# Worked Problems on a MarR-Family Regulator: Contacts Around Arg128

Arg128 of the target is a long, positively charged side chain on a helix, with the acidic Glu121 and the greasy Ile125 close by. The target is a bacterial DNA-binding transcriptional regulator of the MarR family. Around Arg128 the site also offers a nonpolar patch (Leu53, Pro54, Trp58) and a polar corner (Arg95, Gln98).

Target sequence: MASRRAGPKREDKPSARASQAAGPAHRAAWSALASAHAAVVCALERAFAGASLPPLGWYEVLQALARAPEGSLRPRELVEHVNLSKSGLTRLLDRLEQAGLVERRRCPKDRRGYHVLLTAEGRRIYQRMRPLHDRTVREHLGAALDEQQASELAALLRKLAAGQRERAA

The binder is an 83-residue minibinder whose helix 1 lies along much of this site. It is the first template, meaning the best design so far, against which each variant is compared.

Starting binder sequence: MSELLKKIANFIIVLNADVADGKSAEAGKMWKERLKKLGITPKEGFEIFKRALELVKKDPDYPKNEKNYEKLYEIVKKIAEEE

Predicted structure:
Amino acid sequence: MASRRAGPKREDKPSARASQAAGPAHRAAWSALASAHAAVVCALERAFAGASLPPLGWYEVLQALARAPEGSLRPRELVEHVNLSKSGLTRLLDRLEQAGLVERRRCPKDRRGYHVLLTAEGRRIYQRMRPLHDRTVREHLGAALDEQQASELAALLRKLAAGQRERAA
Amino acid sequence: MSELLKKIANFIIVLNADVADGKSAEAGKMWKERLKKLGITPKEGFEIFKRALELVKKDPDYPKNEKNYEKLYEIVKKIAEEE
């Protein structure tokens, strides 16, 4: 899903035409990125299932909450940290709350708004999943990339992600 | 599916993780605490647990581990029998 947006409007610059020229290299990069992501996700789901742990989507919500300064986030903030649609996040939050891993608390100043809070049990499950998650990612990426290559890849991917936010603004 | 049945089914996933980690006593303690929060007796909880476990075993989105679910079943059954 590389941006199909017109070249980022460095208007009047040759780069605007370069953006319209998503050529073979850009298509190959997108294809490779999609394939690599799918492979890592598959490895993670297999690892969690093998350890009788919840699926990756549960982990992603729990991780976002655990990293939040007060262990809580609004749904709008949460959706920025997970790879889910807003409706998908809502359904997942229902399951997590049913399991006792998160709670919803109404905002004091906005009766329609709420914060999602990580419970003590949610934190315990996150702590159990995190080492397996980190090991699986490290083993998968480390089999193919050394430390420098992984750092270079991360930098390129951050550059791509930052460009998307800049254009949406 | 009743709200209580859904709550127990999703909670089984949490308990199963503890059993898989060798923390059966902790799983039993958590089960007792959950029963108190739900306001149901251990015997009522066991009947709902049995129904919820069958749903979990058939749901492709839930972790599968028959041995762990059997261990959890015995823990929950024993707690119901202690009353």

Every structure and every binding effect below is a computer prediction; none of these binders has been made or tested.

## Helix 1 beside Arg128

How would Asp21Asn + Met30Asn + Asp59Ser change the interaction with the target?

Prediction: it would weaken it. In the template, binder Asp21 forms a salt bridge with target Arg128; Asn21 still lies against that arginine, but the salt bridge is gone. Met30, on helix 2, exchanges its contact with Glu121 for a marginal one, and loop residue Asp59 loses a faint contact with Arg95. Asparagine carries no charge to pair with Arg128, which probably hurts, though the three changes cannot be separated. The template stays as it was.

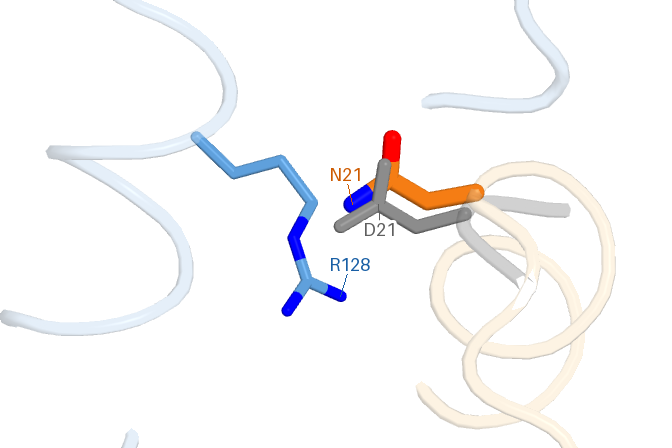
Close-up of Asp21Asn, with the old side chain gray, the new one orange and the target's Arg128 blue. Only one of the repeated predictions is pictured each time, with dashes for its possible hydrogen bonds; the text follows the consensus of the predictions, so the two can differ.

Sorry for my English, but I want to ask: after the Asp18Ile mutation, is the binding to the target going down?

Prediction: no, it goes up instead. Asp18 on binder helix 1 has a salt bridge with Arg128 but also sits near Glu121, which is negative too. Ile18 gives up both and only grazes Arg124 and Ile125. Relief from the repulsion by Glu121 may outweigh the lost salt bridge. Ile18 joins the template.

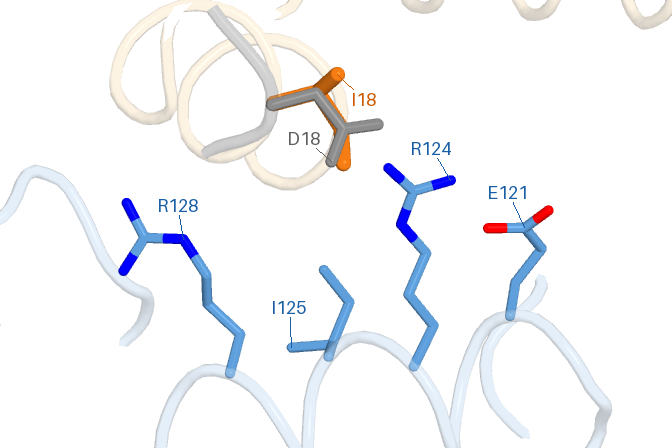
Close-up of Asp18Ile, with the target's Glu121, Arg124, Ile125 and Arg128.

Does the Ala20Pro variant outperform the template at binding?

Prediction: no, it underperforms by a wide margin. Ala20, near the end of binder helix 1, makes only slight contact with the target's Ala51, Ser52 and Arg128. With Pro20, the model no longer places the binder on the target with confidence. Proline fits poorly inside helices, so the likely damage is to helix 1 itself rather than to those small contacts. Ala20 is kept.

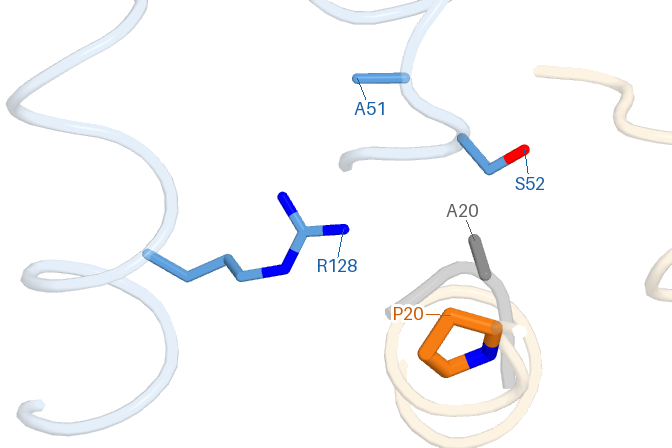
Close-up of Ala20Pro, the variant laid onto the earlier design's pose, with the target's Ala51, Ser52 and Arg128.

Is binding to the target preserved in the Ala17Met variant?

Prediction: preserved and improved. Ala17, also on helix 1, only skims Ser52, Leu53, Ile125 and Arg128. Met17 rests firmly against Leu53, Pro54, Ile125 and Arg128. Nearby, Ile18 now lies against Arg128 as well, and binder Glu26 moves its salt bridge from Arg124 to Arg128. A longer nonpolar side chain plausibly suits this largely greasy patch better than a methyl group. Met17 is carried forward with Ile18.

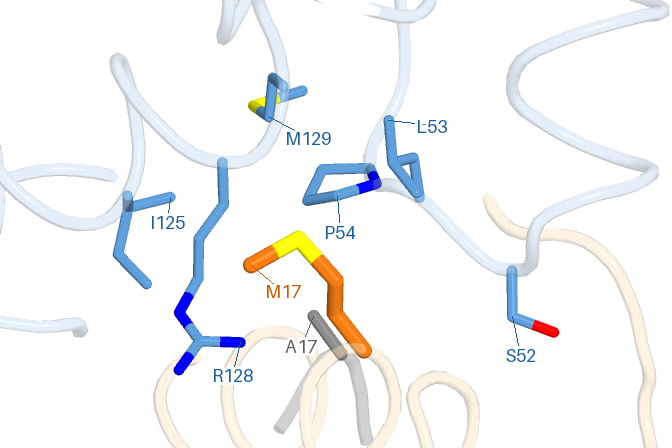
Close-up of Ala17Met, with the target's Ser52, Leu53, Pro54, Ile125, Arg128 and Met129.

## The Ser52 loop contact, helix 4 and the Trp58 patch

Would you kindly tell me whether the Asn65Tyr variant is a gain or a loss for binding, in your view?

Prediction: seemingly a loss, and a large one. Asn65 sits in a binder loop and hydrogen-bonds to target Ser52. With Tyr65 the model finds no dependable arrangement of the two proteins, so no new contact can be read. The ring is much bulkier than the amide it replaces, and may not fit beside Ser52. Asn65 remains.

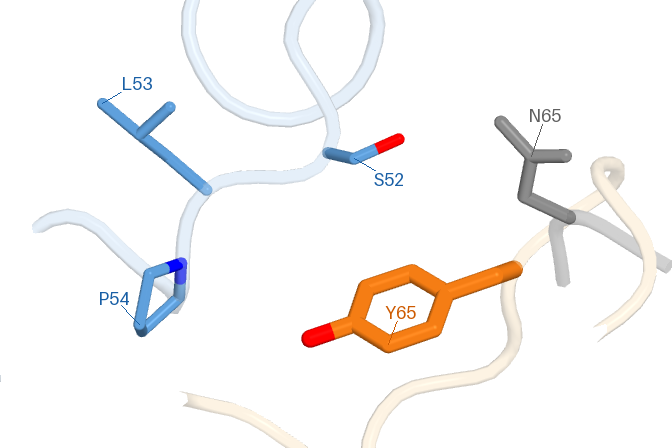
Close-up of Asn65Tyr, the variant laid onto the earlier design's pose, with the target's Ser52, Leu53 and Pro54.

Could you please describe how the Tyr73Lys variant fares against the target compared with the template?

Prediction: it fares worse. Residue 73, on binder helix 4, has no lasting target contact as tyrosine or as lysine. Other residues shift: Asn10 loses its hydrogen bond to Arg95 and Pro63 its contact with Ala49, while Tyr62 gains contact with Arg95 and Lys23 comes near the like-charged Arg128. Nothing at position 73 itself explains the result. The template keeps Tyr73.

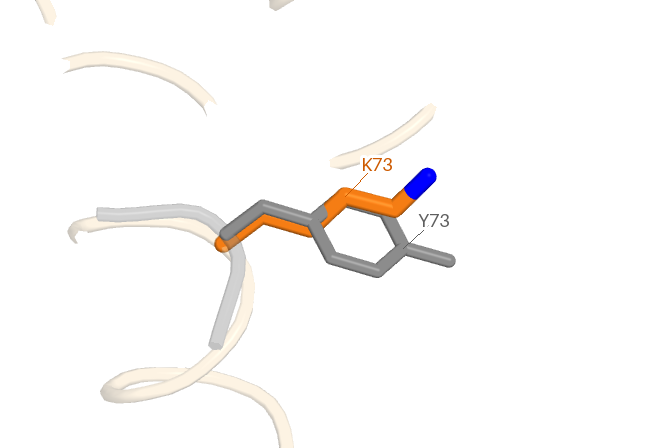
Close-up of Tyr73Lys, where no target residue is close enough to be drawn.

How would Ile13Val + Asn16Asp + Asp61Asn change the interaction with the target?

Prediction: it would weaken it severely, with no trustworthy complex modelled. In the template, Ile13 on helix 1 lies against Pro54 and Trp58, Asn16 skims Ser52, and loop residue Asp61 has a salt bridge with Arg95. Asn61 has no charge to keep that pairing, one possible contributor, but the blame cannot be divided among the three. None is adopted.

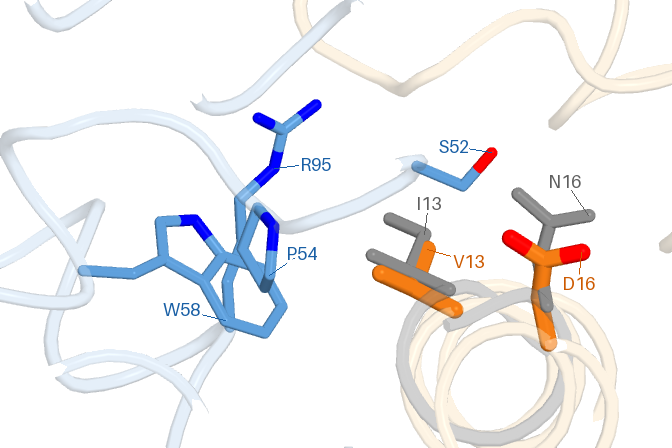
Close-up of Ile13Val and Asn16Asp, with the target's Ser52, Pro54, Trp58 and Arg95.

## The Arg95 and Gln98 corner

Sorry for my English, but I want to ask: after the Asn10Asp mutation, is the binding to the target going down?

Prediction: yes, it goes down, and steeply. Asn10 on helix 1 hydrogen-bonds to Arg95 and Gln98 and rests against both and Ala99. Asp10 is almost the same size, and its negative charge might seem welcome near Arg95, yet the model loses confidence in the complex. The contacts do not say why. Asn10 stays.

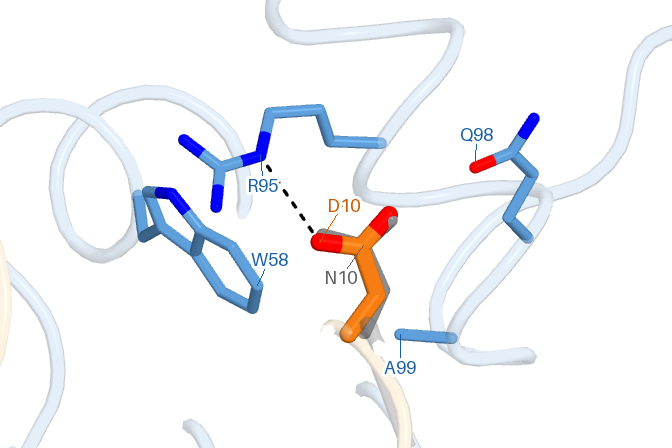
Close-up of Asn10Asp, with the target's Trp58, Arg95, Gln98 and Ala99.

Does the Asn10Ala + Glu26Ala + Tyr62Arg variant outperform the template at binding?

Prediction: no, it underperforms badly, again without a reliable complex. The template has Asn10 bonded to Arg95 and Gln98, Glu26 on helix 2 in a salt bridge with Arg128, and loop residue Tyr62 hydrogen-bonding to the backbone of Ser52 while touching Pro54. Alanine can replace neither the hydrogen bonds of Asn10 nor the charge of Glu26, a likely cost, but the shares are unknown. The template is unchanged.

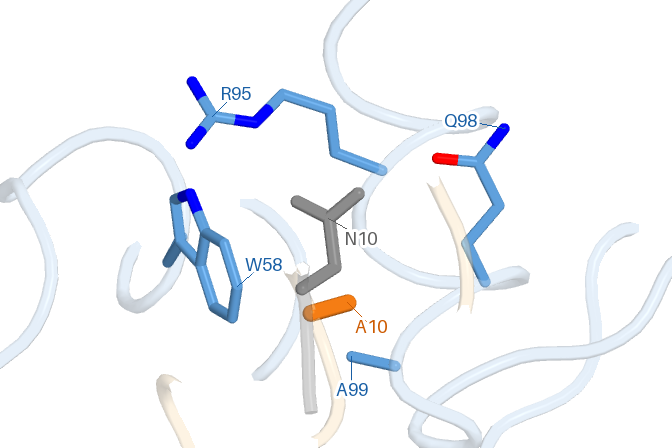
Close-up of Asn10Ala, the variant laid onto the earlier design's pose, with the target's Trp58, Arg95, Gln98 and Ala99.

Is binding to the target preserved in the Pro63Val variant?

Prediction: no, it's greatly reduced. Pro63, in a binder loop, rests against target Ala49. Valine is also nonpolar and of similar size, yet the modelled complex is no longer convincing. One small contact does not account for so large a drop, and the cause stays open. Pro63 is retained.

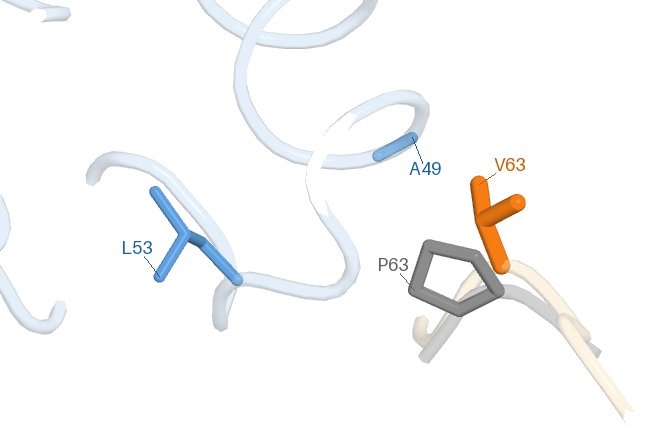
Close-up of Pro63Val, with the target's Ala49 and Leu53.

Would you kindly tell me whether the Arg34Phe variant is a gain or a loss for binding, in your view?

Prediction: seemingly a heavy loss. From helix 2 of the binder, the Arg34 side chain hydrogen-bonds to the backbone of target Ala99. Phe34 leaves the model without a credible complex. A phenylalanine side chain cannot make such a hydrogen bond, which probably matters here. Arg34 is left in place.

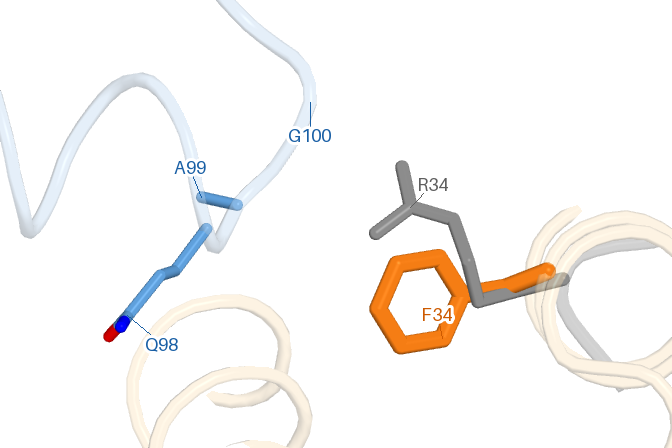
Close-up of Arg34Phe, with the target's Gln98, Ala99 and Gly100.

Could you please describe how the Lys6Arg variant fares against the target compared with the template?

Prediction: it fares worse. Lys6, near the start of helix 1, lies along Gln98; Arg6 only brushes it. Lys23 also ends up near Arg128, positive beside positive. Charge at position 6 is conserved, so the larger arginine head group may simply sit less well against Gln98. Lys6 is kept.

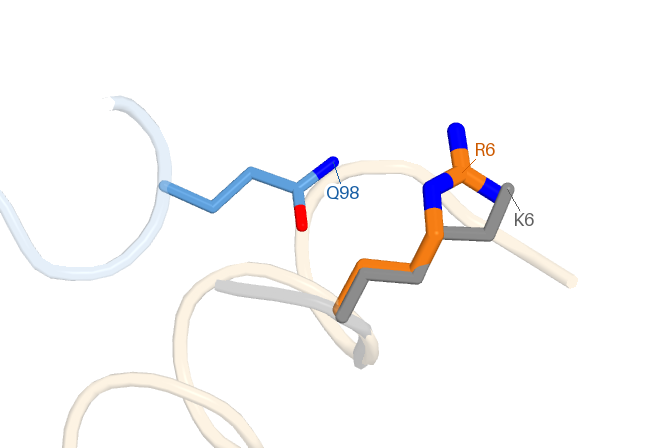
Close-up of Lys6Arg, with the target's Gln98.

## Arg128 again, and the rim around it

How would Lys23Asp + Ser24Glu + Tyr73Lys change the interaction with the target?

Prediction: it would strengthen it. Lys23, in the loop after helix 1, skims Arg128, whereas Asp23 forms a salt bridge with it. Positions 24 and 73 have no steady target contact before or after. Glu26 loses its own salt bridge with Arg128, and Arg34 moves its hydrogen bond from the backbone of Ala99 to that of Gln98. Opposite charges at 23 and 128 are the likeliest help, though Ser24Glu is not isolated. Tyr73Lys alone was predicted to hurt this same template. All three changes enter the template together.

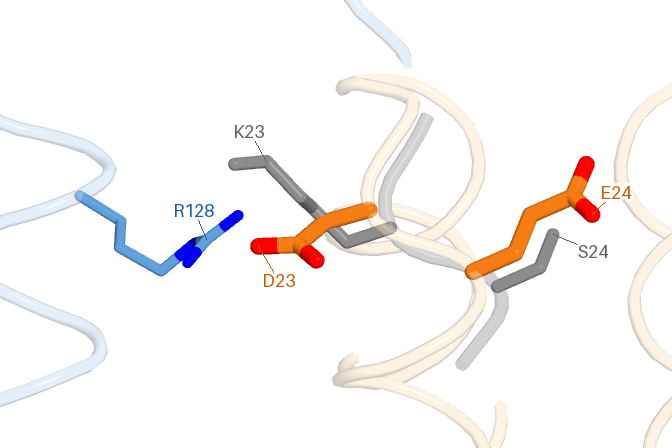
Close-up of Lys23Asp and Ser24Glu, with the target's Arg128.

Sorry for my English, but I want to ask: after the Met17Trp mutation, is the binding to the target going down?

Prediction: yes, it goes down, by a large amount. Met17 touches Leu53, Pro54, Ile125, Arg128 and Met129; Trp17 touches all of these and Ser52 too. Arg34 even gains a salt bridge with Glu121. The contacts therefore do not explain the loss, though strain from the bulky ring is possible. Met17 stays.

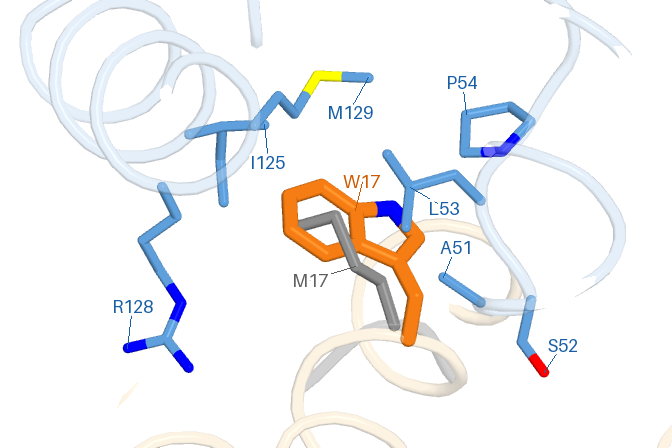
Close-up of Met17Trp, with the target's Ala51, Ser52, Leu53, Pro54, Ile125, Arg128 and Met129.

Does the Met30Leu + Asp59Trp + Asn65Thr variant outperform the template at binding?

Prediction: no, it underperforms by far. Leu30 loses Met30's light touch on Glu121 and Ile125. Asp59 has a salt bridge with Arg95, which Trp59 replaces with simple contact, while Thr65 keeps the hydrogen bond to Ser52. Lys6 also comes away from Gln98. Losing the charge at 59 may contribute, but the changes came together. None is kept.

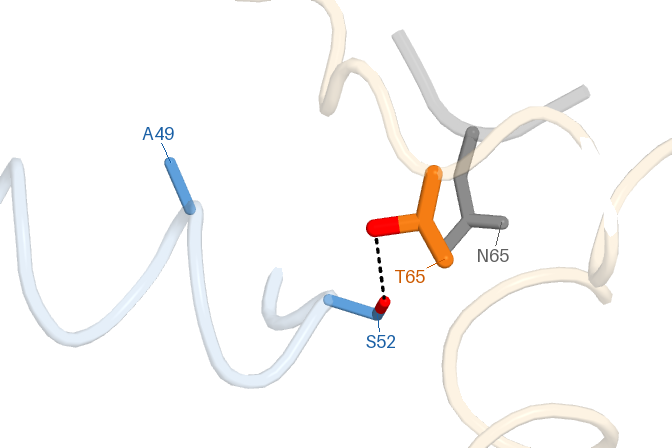
Close-up of Asn65Thr, with the target's Ala49 and Ser52.

Is binding to the target preserved in the Lys6Tyr + Ile18Asp + Asp59Ser variant?

Prediction: no, it's sharply reduced, with no confident complex. The template has Lys6 against Gln98, Ile18 against Arg128, and Asp59 in a salt bridge with Arg95. Ile18Asp undoes an earlier gain and would put a negative charge back near Glu121, a plausible part of the loss, but the other two changes may share it. The template stands.

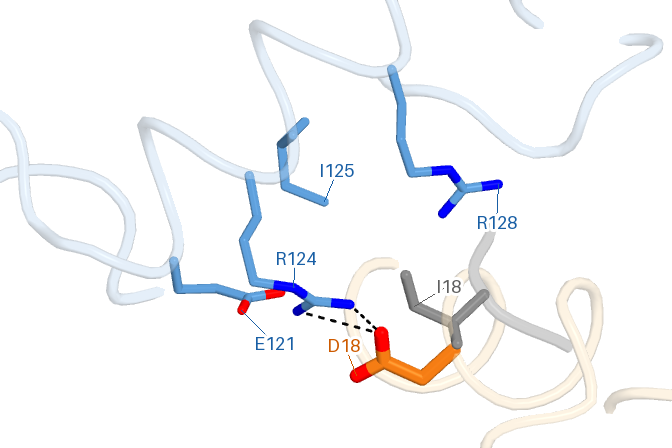
Close-up of Ile18Asp, with the target's Glu121, Arg124, Ile125 and Arg128.

## The whole interface

The overall best is the variant with Lys23Asp + Ser24Glu + Tyr73Lys, built on Asp18Ile and Ala17Met. It is predicted to bind far better than the starting design.

Final binder sequence: MSELLKKIANFIIVLNMIVADGDEAEAGKMWKERLKKLGITPKEGFEIFKRALELVKKDPDYPKNEKNYEKLKEIVKKIAEEE

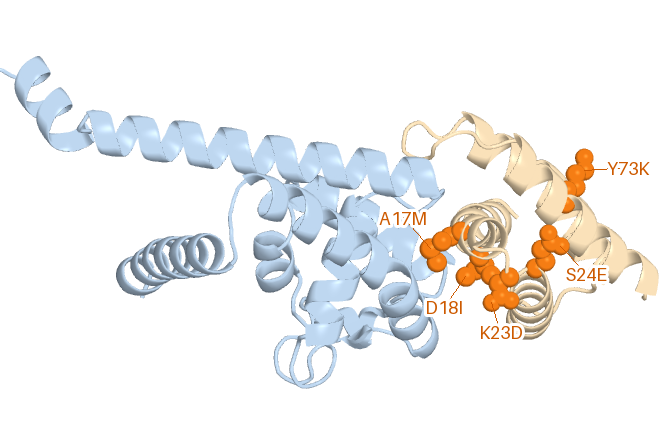
The whole final complex, target pale blue and binder pale orange, with the side chains that differ from the start as orange spheres.

## What this target wants from a binder

The predictions favor a helix 1 with a nonpolar center and negative charge toward Arg128. Position 17 wants a mid-sized, greasy side chain: methionine is favored over both alanine and tryptophan. Position 18 favors isoleucine over aspartate, since Glu121 is near. Acids at 21 and 23 suit Arg128, although both were varied only within groups. Proline at 20 is to be avoided.

At the polar corner, Asn10, Arg34 and Lys6 are best left alone; even the close substitutes Asn10Asp and Lys6Arg are predicted to cost binding. Acids at 59 and 61 can pair with Arg95, and Ile13 covers Pro54 and Trp58, but the evidence for these three comes only from combined changes.

In the loops, Pro63 and Asn65 look sensitive, and a bulky ring at 65 is best avoided. Position 73, away from the target, is less clear: lysine lost alone yet belongs to the best design. Finally, Met17Trp warns that more contact need not mean better predicted binding.